Biochemist: The target is a DUF4219 domain-containing protein from Puccinia sorghi, possibly just one domain of it: MEKLDLIYLKLAIDSVPVLTQDNYSIWHTRILNYFDILKIKDYFLEGKGAISKDDSRNVRTILTAKIDASVHANVITHLNKDGALLIWKAIINFFASQHAN

The starting binder is a nanobody, numbered sequentially rather than by an antibody scheme: QVQLQESGGGLVQAGGSLRLSCAASGNIGSIATSGWYRQAPGKEREFVASIDRDDDTDYADSVKGRFTISRDNAKNTVYLQMNSLKPEDTAVYYCAVLADDVLDPFKPKIYWGQGTQVTVSS

In silico complex, binder last:
Amino acid sequence: MEKLDLIYLKLAIDSVPVLTQDNYSIWHTRILNYFDILKIKDYFLEGKGAISKDDSRNVRTILTAKIDASVHANVITHLNKDGALLIWKAIINFFASQHAN
Amino acid sequence: QVQLQESGGGLVQAGGSLRLSCAASGNIGSIATSGWYRQAPGKEREFVASIDRDDDTDYADSVKGRFTISRDNAKNTVYLQMNSLKPEDTAVYYCAVLADDVLDPFKPKIYWGQGTQVTVSS
Repeated sequence: MEKLDLIYLKLAIDSVPVLTQDNYSIWHTRILNYFDILKIKDYFLEGKGAISKDDSRNVRTILTAKIDASVHANVITHLNKDGALLIWKAIINFFASQHAN
Repeated sequence: QVQLQESGGGLVQAGGSLRLSCAASGNIGSIATSGWYRQAPGKEREFVASIDRDDDTDYADSVKGRFTISRDNAKNTVYLQMNSLKPEDTAVYYCAVLADDVLDPFKPKIYWGQGTQVTVSS
């Protein structure tokens, strides 16, 4: 990975706010931009294909680092904490269920 | 209908061993993670162990080195081998499975068994 690509990736990660009950829309947009830079956006939107173990670890790390304690307590379990797609699904379903009400 | 059936519980002396089994049946989607929880009288249900489809495992600190989780895909079954049992391991043990919903694979569900009693006497 070239030095410039690492700089853009860091800027994208740093632009992701910590997810709270009040900022899901902007958090979601910026996480999707991060996925787009890694060229893994369709995996998270469609559940199709596969991602590398490195990408899975990186996404899992970022998702857990960019959610606050209250959100973490509602979405992360011992059964999903090691799966990037599982964590992603849990977050989006948690906020979708609140919106549907 | 998804059914999780636990078996292998019972009464055992401290220092003894038990092997729990959990068989999944019915219209269950793709299983991502299987695990065991337990609930002692007057306490909250707590995590014991989990295993994912890559056979990566996780254990509660209180059971590490004594309990081993495994699975058999041919039998659609997950196991918990419990060695060096202590009275504090006395609880109802519940099987838990995180799997895709057959109707919406983007909405995974946790399925629970009815539980099996484990009693460890001193």

How does it sit?

Structural biologist: All the structures and binding effects here are computed, not measured. Binder Thr33, Tyr37, Leu98 and Ile110 gather around Leu79 in a target loop, with Thr33 hydrogen-bonding to its backbone. Nearby, binder Phe47 meets target His78, and binder Asp58 forms a salt bridge with target Lys81. On the target's helices, Ala32 of CDR1 touches Leu86, while Asp100, Pro105, Phe106 and Pro108 of CDR3 surround Lys89.

Biochemist: Does editing the binder's Ile110 to Thr improve binding?

Structural biologist: Yes, it is a predicted improvement and becomes the best design so far. In CDR3, Ile110 rests against target Leu79, whereas the smaller, more polar Thr only grazes it. Reduced contact doesn't explain the gain, though it suggests this hydrophobic contact is dispensable.

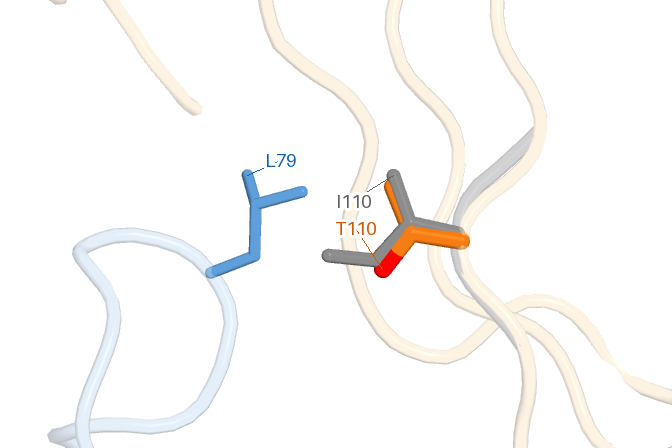
Ile110 to Thr beside target Leu79, with the old side chain gray, the new one orange and target residues blue. Dashes in these pictures mark polar contacts in a single prediction; the text follows the consensus of the predictions, so the two can differ.

Biochemist: How would you characterise Ala96 to Val, Phe106 to Ile and Pro108 to Glu, all in CDR3?

Structural biologist: Predicted binding is severely impaired. Val96 sits closer against target Leu79, and Glu108 still meets target Lys89. But Ile106 gives up Phe's packing against target Leu45, Glu46, Lys89 and Ile92, and its backbone hydrogen bond to target Asn93. Binder Leu98 also leaves target Asn80. Position 106 is a plausible cause, though not isolated.

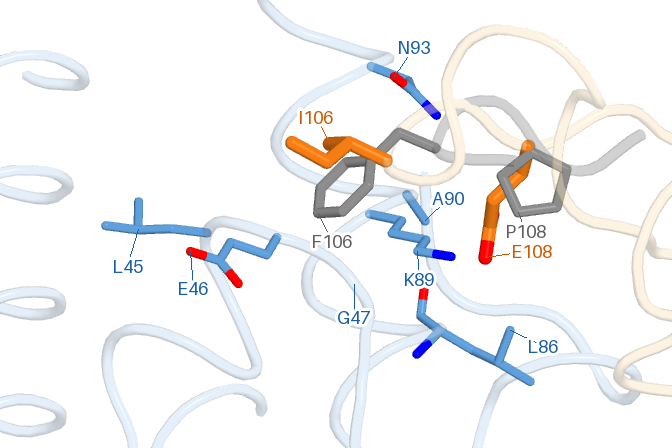
Phe106 to Ile and Pro108 to Glu near target Leu45, Glu46, Lys89 and Asn93.

Biochemist: Should I prioritize Ser34 to Lys, Gly35 to Arg and Lys107 to Pro?

Structural biologist: No, predicted binding falls sharply, and no reliable placement emerges. The small CDR1 residues 34 and 35 originally skim target Leu79, so long, charged replacements may not fit. Pro107 could also distort CDR3, where Lys brushes target Asn93.

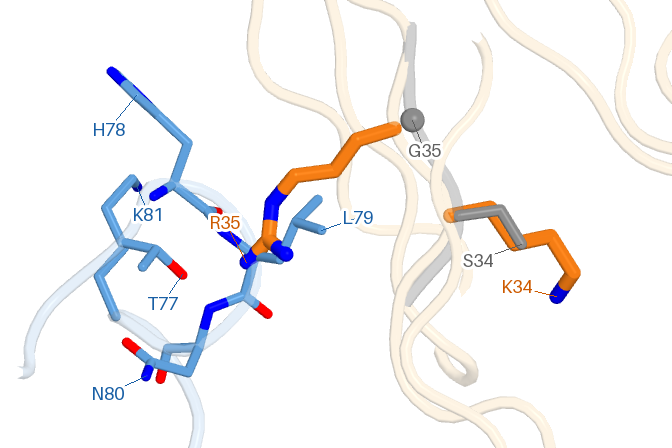
Gly35 to Arg and Ser34 to Lys, laid onto the earlier pose near target His78, Leu79 and Asn80.

Biochemist: Is binding diminished by Thr33 to Trp, Ala96 to Ile and Thr110 to Met?

Structural biologist: Yes, greatly in the prediction, which leaves the binding position uncertain. All three edits add bulk around target Leu79, and Trp removes Thr33's hydroxyl. Crowding is a reasonable guess.

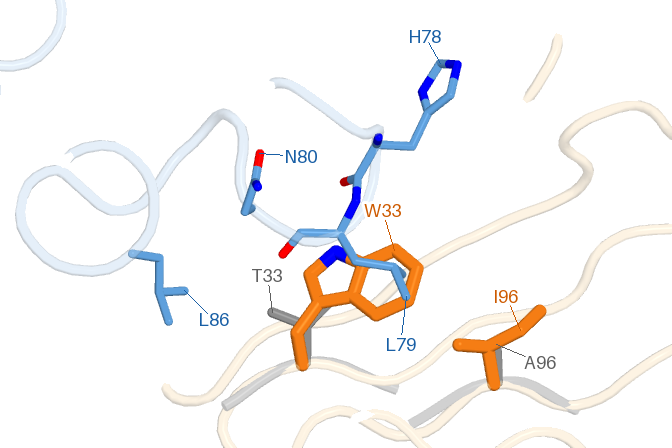
Thr33 to Trp and Ala96 to Ile, laid onto the earlier pose near target His78, Leu79 and Asn80.

Biochemist: Does Thr33 to Asp alone lose or gain affinity against the best design so far?

Structural biologist: It loses much predicted affinity and has no dependable pose. Thr can donate a hydrogen bond to target Leu79's backbone while offering a methyl for packing. Charged Asp does neither, which probably explains the loss.

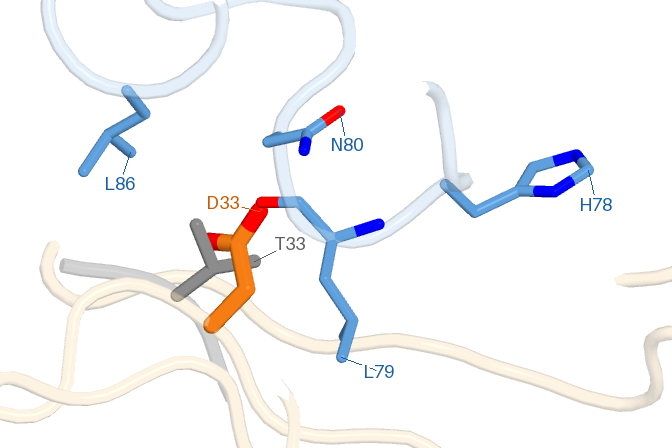
Thr33 to Asp near target His78, Leu79, Asn80 and Leu86.

Biochemist: What's the likely effect of Ser34 to Ile with Ser50 to Asn?

Structural biologist: A large predicted loss, without a settled arrangement. Both serines lightly touch target Leu79, and Ser50 in CDR2 also skims target His78. There may be little room for these larger side chains.

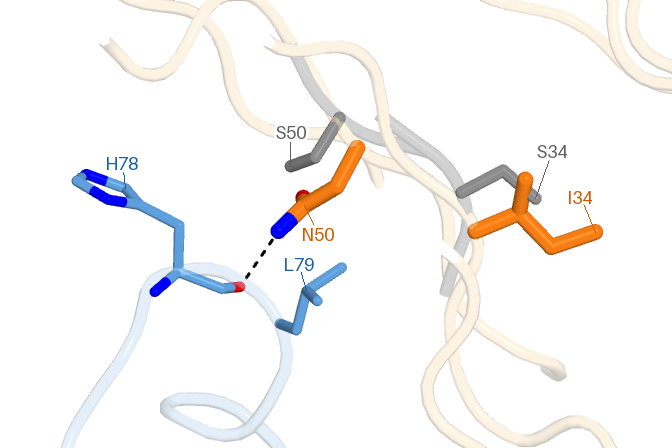
Ser50 to Asn and Ser34 to Ile beside target His78 and Leu79.

Biochemist: Are Ser34 to Pro, Asp58 to Glu and Pro105 to Val an improvement?

Structural biologist: No, they are a major predicted regression, with no trustworthy pose. Glu lengthens the CDR2 side chain paired with target Lys81, Val frees the backbone that bonds to target Lys89, and Pro constrains CDR1. Any could be responsible.

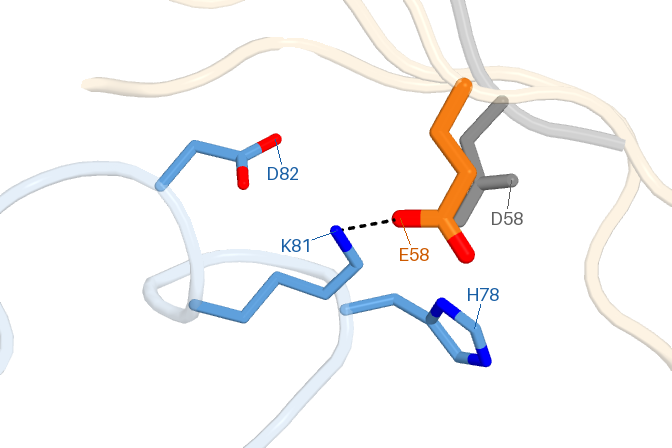
Asp58 to Glu near target His78, Lys81 and Asp82.

Biochemist: Characterise the outcome of Gly29 to Ser, Phe106 to Leu and Lys109 to Thr.

Structural biologist: Modelled binding is impaired. Leu106 only brushes target Lys89 and Asn93, losing Phe's packing and backbone hydrogen bond. Positions 29 in CDR1 and 109 in CDR3 make no lasting target contact before or after, but could influence loop shape.

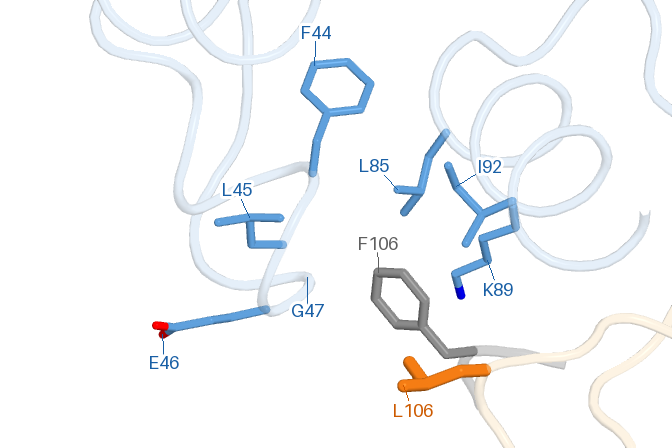
Phe106 to Leu near target Leu45, Glu46, Lys89 and Ile92.

Biochemist: Should I prioritize Phe106 to Leu with Pro108 to Ile?

Structural biologist: Yes, predicted binding rises, making this the best design so far. Here Leu106 lies against target Leu45, Glu46 and Gly47 and keeps the backbone bond to target Asn93. Ile108 retains contact with target Lys89 and adds its own backbone bond to Asn93, perhaps because it has the amide hydrogen that proline lacks. Leu106's fit seems to depend on its neighbours.

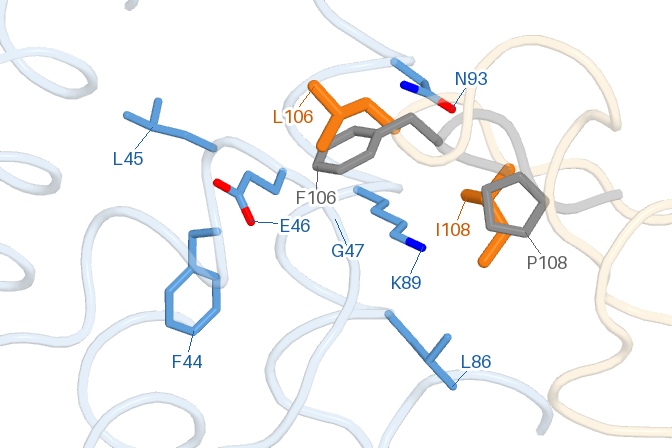
Phe106 to Leu and Pro108 to Ile near target Leu45, Glu46, Lys89 and Asn93.

Biochemist: Is binding diminished by Thr33 to Val?

Structural biologist: Yes, in the prediction. Val has nearly Thr's shape and still contacts target Leu79, but loses the hydrogen bond to its backbone. Although binder Ile108 gains contact with target Leu86, the result suggests that the hydroxyl matters.

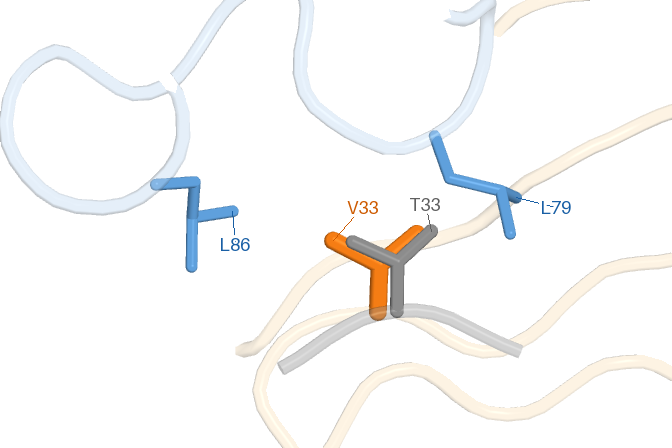
Thr33 to Val beside target Leu79 and Leu86.

Biochemist: Does Asp100 to Tyr with Ile108 to Tyr lose or gain affinity?

Structural biologist: Predicted affinity drops steeply, and the placement becomes uncertain. The edits remove Asp100's salt bridge to target Lys89 and replace Ile108, which lies against that lysine. Two aromatic rings may overcrowd it.

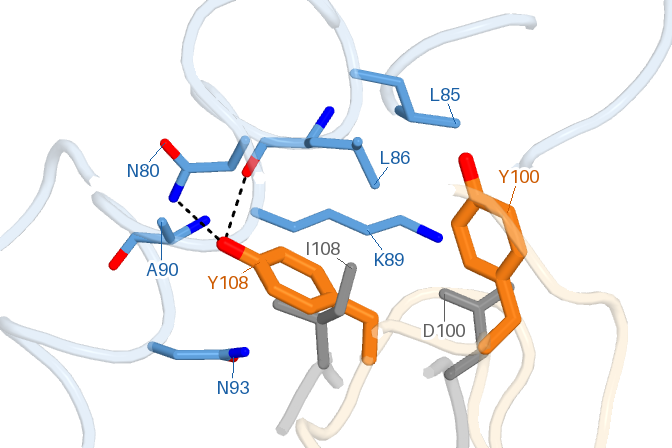
Ile108 to Tyr and Asp100 to Tyr near target Leu86, Lys89 and Asn93.

Biochemist: What's the likely effect of Ala32 to Glu, Asp52 to Asn and Asp100 to Asn?

Structural biologist: A predicted gain, so this becomes the best design so far. Glu32 keeps Ala's contact with target Leu86, which binder Leu98 loses. Asn100 trades the salt bridge to target Lys89 for a hydrogen bond, so a charge there appears unnecessary. Position 52 in CDR2 has no stable contact either way. The contacts don't reveal which edit helps.

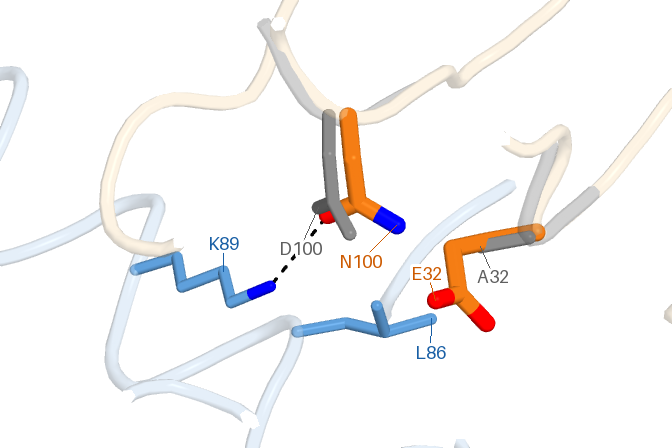
Ala32 to Glu and Asp100 to Asn beside target Leu86 and Lys89.

Biochemist: Do Glu32 to Asp, Ser50 to Asp and Leu106 to Ile improve binding?

Structural biologist: No, they bring a large predicted regression and no convincing pose. Asp32 shortens the reach toward target Leu86, and Asp50 puts charge near target Leu79. Ile106 branches closer to the backbone than Leu, possibly fitting poorly against target Leu45 and Ile92.

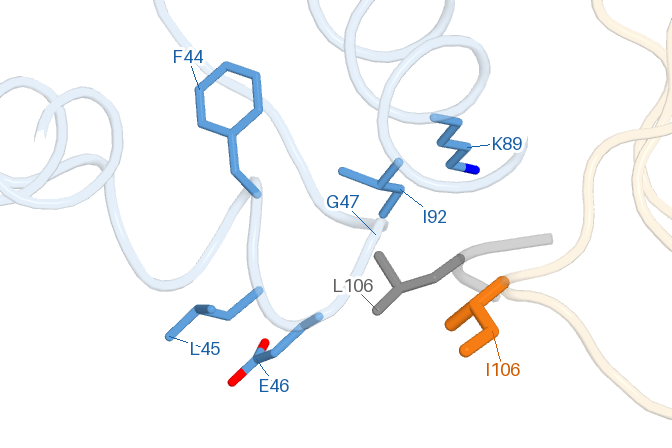
Leu106 to Ile, laid onto the earlier pose near target Leu45, Lys89 and Ile92.

Biochemist: How would you characterise Asp58 to Asn with Thr110 to Phe?

Structural biologist: Computed binding is badly impaired, with the pose unresolved. Asn58 cannot form the salt bridge to target Lys81, and Phe110 adds a ring where Thr only grazes target Leu79. Either could account for it.

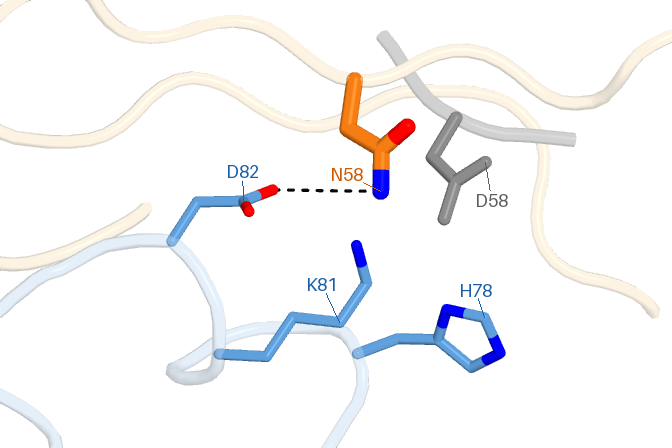
Asp58 to Asn near target His78, Lys81 and Asp82.

Biochemist: Should I prioritize Thr33 to Asp, Gly35 to Met and Leu98 to Glu?

Structural biologist: No, expected binding falls a long way, with no clear docking position. Asp33 is already unfavorable alone. Glu98 puts another charge where Leu meets target Leu79 and Asn80, and Met35 adds bulk, both probably ill suited to that hydrophobic leucine.

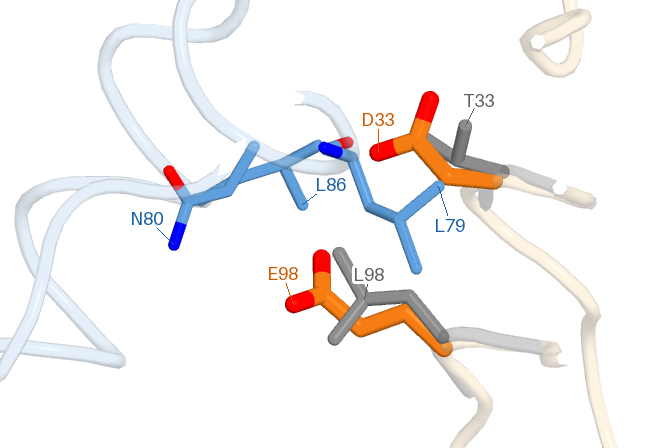
Leu98 to Glu and Thr33 to Asp, laid onto the earlier pose near target Leu79, Asn80 and Leu86.

Biochemist: Is binding diminished by Ser50 to Tyr with Pro105 to Trp?

Structural biologist: Yes, predicted binding is weaker. Yet Tyr50 gains a hydrogen bond to target Asp82, and Trp105 keeps the backbone bond to target Lys89 while spreading over it and target Leu45, Glu46, Gly47 and Leu85. The added contacts leave the loss unexplained.

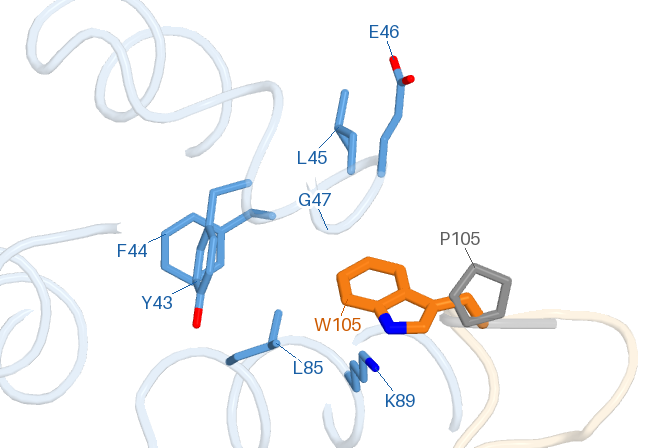
Pro105 to Trp near target Leu45, Glu46, Gly47, Leu85 and Lys89.

Biochemist: Does Leu106 to Phe with Ile108 to Gln lose or gain affinity?

Structural biologist: It loses predicted affinity. Phe106 covers target Phe44 through Gly47 and Lys89, but leaves target Ile92. Gln108 still meets Lys89 without Ile's backbone bond to target Asn93, a loss that may outweigh the broader packing.

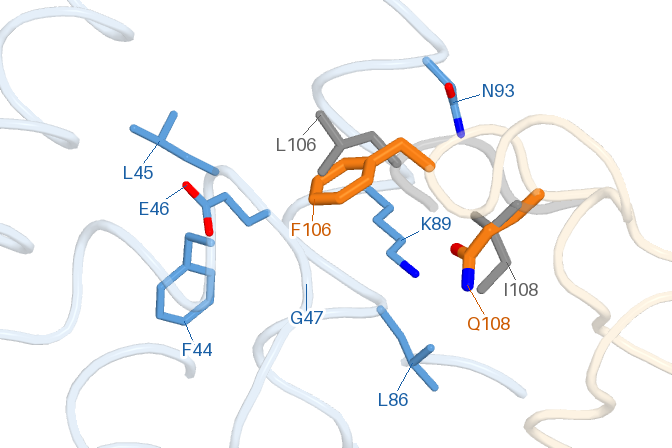
Leu106 to Phe and Ile108 to Gln near target Phe44, Leu45, Lys89 and Asn93.

Biochemist: What's the likely effect of Ser34 to Gly?

Structural biologist: A large predicted loss, though both residues merely skim target Leu79. Binder Asn100 and Pro105 lose their hydrogen bonds to target Lys89, and binder Leu106 leaves target Leu45, while binder Leu98 and Ile108 pick up target Leu86. Ser34 may therefore help position CDR3 indirectly.

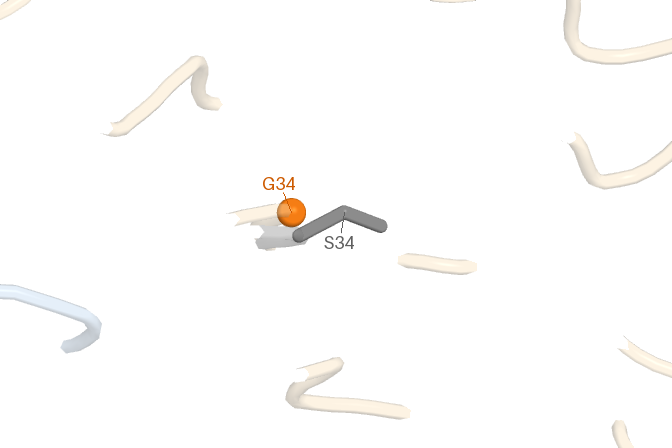
Ser34 to Gly, with no target residue close enough to be drawn.

Biochemist: Are Ile28 to Thr, Thr33 to Val and Ile108 to Val an improvement?

Structural biologist: No, a predicted regression. Val33 again loses the bond to target Leu79, and Val108 loses the one to target Asn93. Binder Leu106 leaves target Leu45, while binder Leu98 regains target Leu86. Position 28 in CDR1 has no persistent contact. Val33, unfavorable alone, probably contributes.

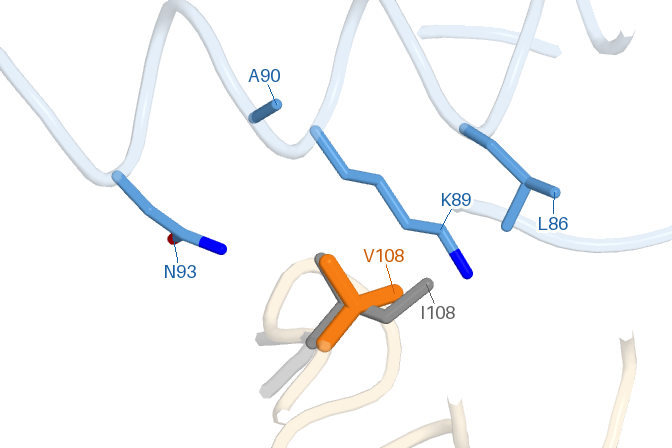
Ile108 to Val near target Leu86, Lys89, Ala90 and Asn93.

Biochemist: Which design is best overall?

Structural biologist: The one carrying Ala32 to Glu, Asp52 to Asn, Asp100 to Asn, Phe106 to Leu, Pro108 to Ile and Ile110 to Thr. It is predicted to bind far better than the start, with a confidently modelled interface: QVQLQESGGGLVQAGGSLRLSCAASGNIGSIETSGWYRQAPGKEREFVASINRDDDTDYADSVKGRFTISRDNAKNTVYLQMNSLKPEDTAVYYCAVLANDVLDPLKIKTYWGQGTQVTVSS

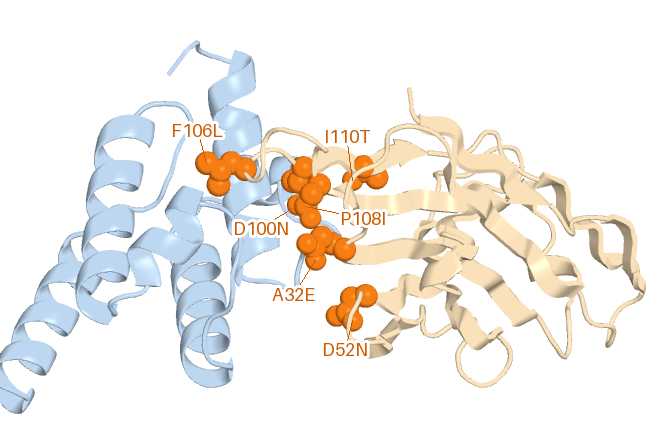
The final complex, with the target pale blue, the binder pale orange and side chains that differ from the start as orange spheres.

Biochemist: What does this target want from a binder?

Structural biologist: Around target Leu79, the predictions favor binder Thr33 for its hydrogen bond, Tyr37 and Leu98 for packing, Ser34 apparently for support, and Thr over Ile at 110. The best design also keeps binder Phe47 against target His78 and acidic Asp58 opposite target Lys81.

Along the helices, they favor Glu32 against target Leu86, polar Asn100 and the Pro105 backbone bonding to target Lys89, and aliphatic Leu106 and Ile108, whose backbones both engage target Asn93. The evidence for these comes from combined edits.

They disfavor losing Thr33's hydroxyl or Ser34's side chain, and variants that bring bulk or charge close to target Leu79 or put Ile at binder position 106. Preserving the hydrogen bonds to target Leu79 and Asn93 appears to matter more than covering extra surface.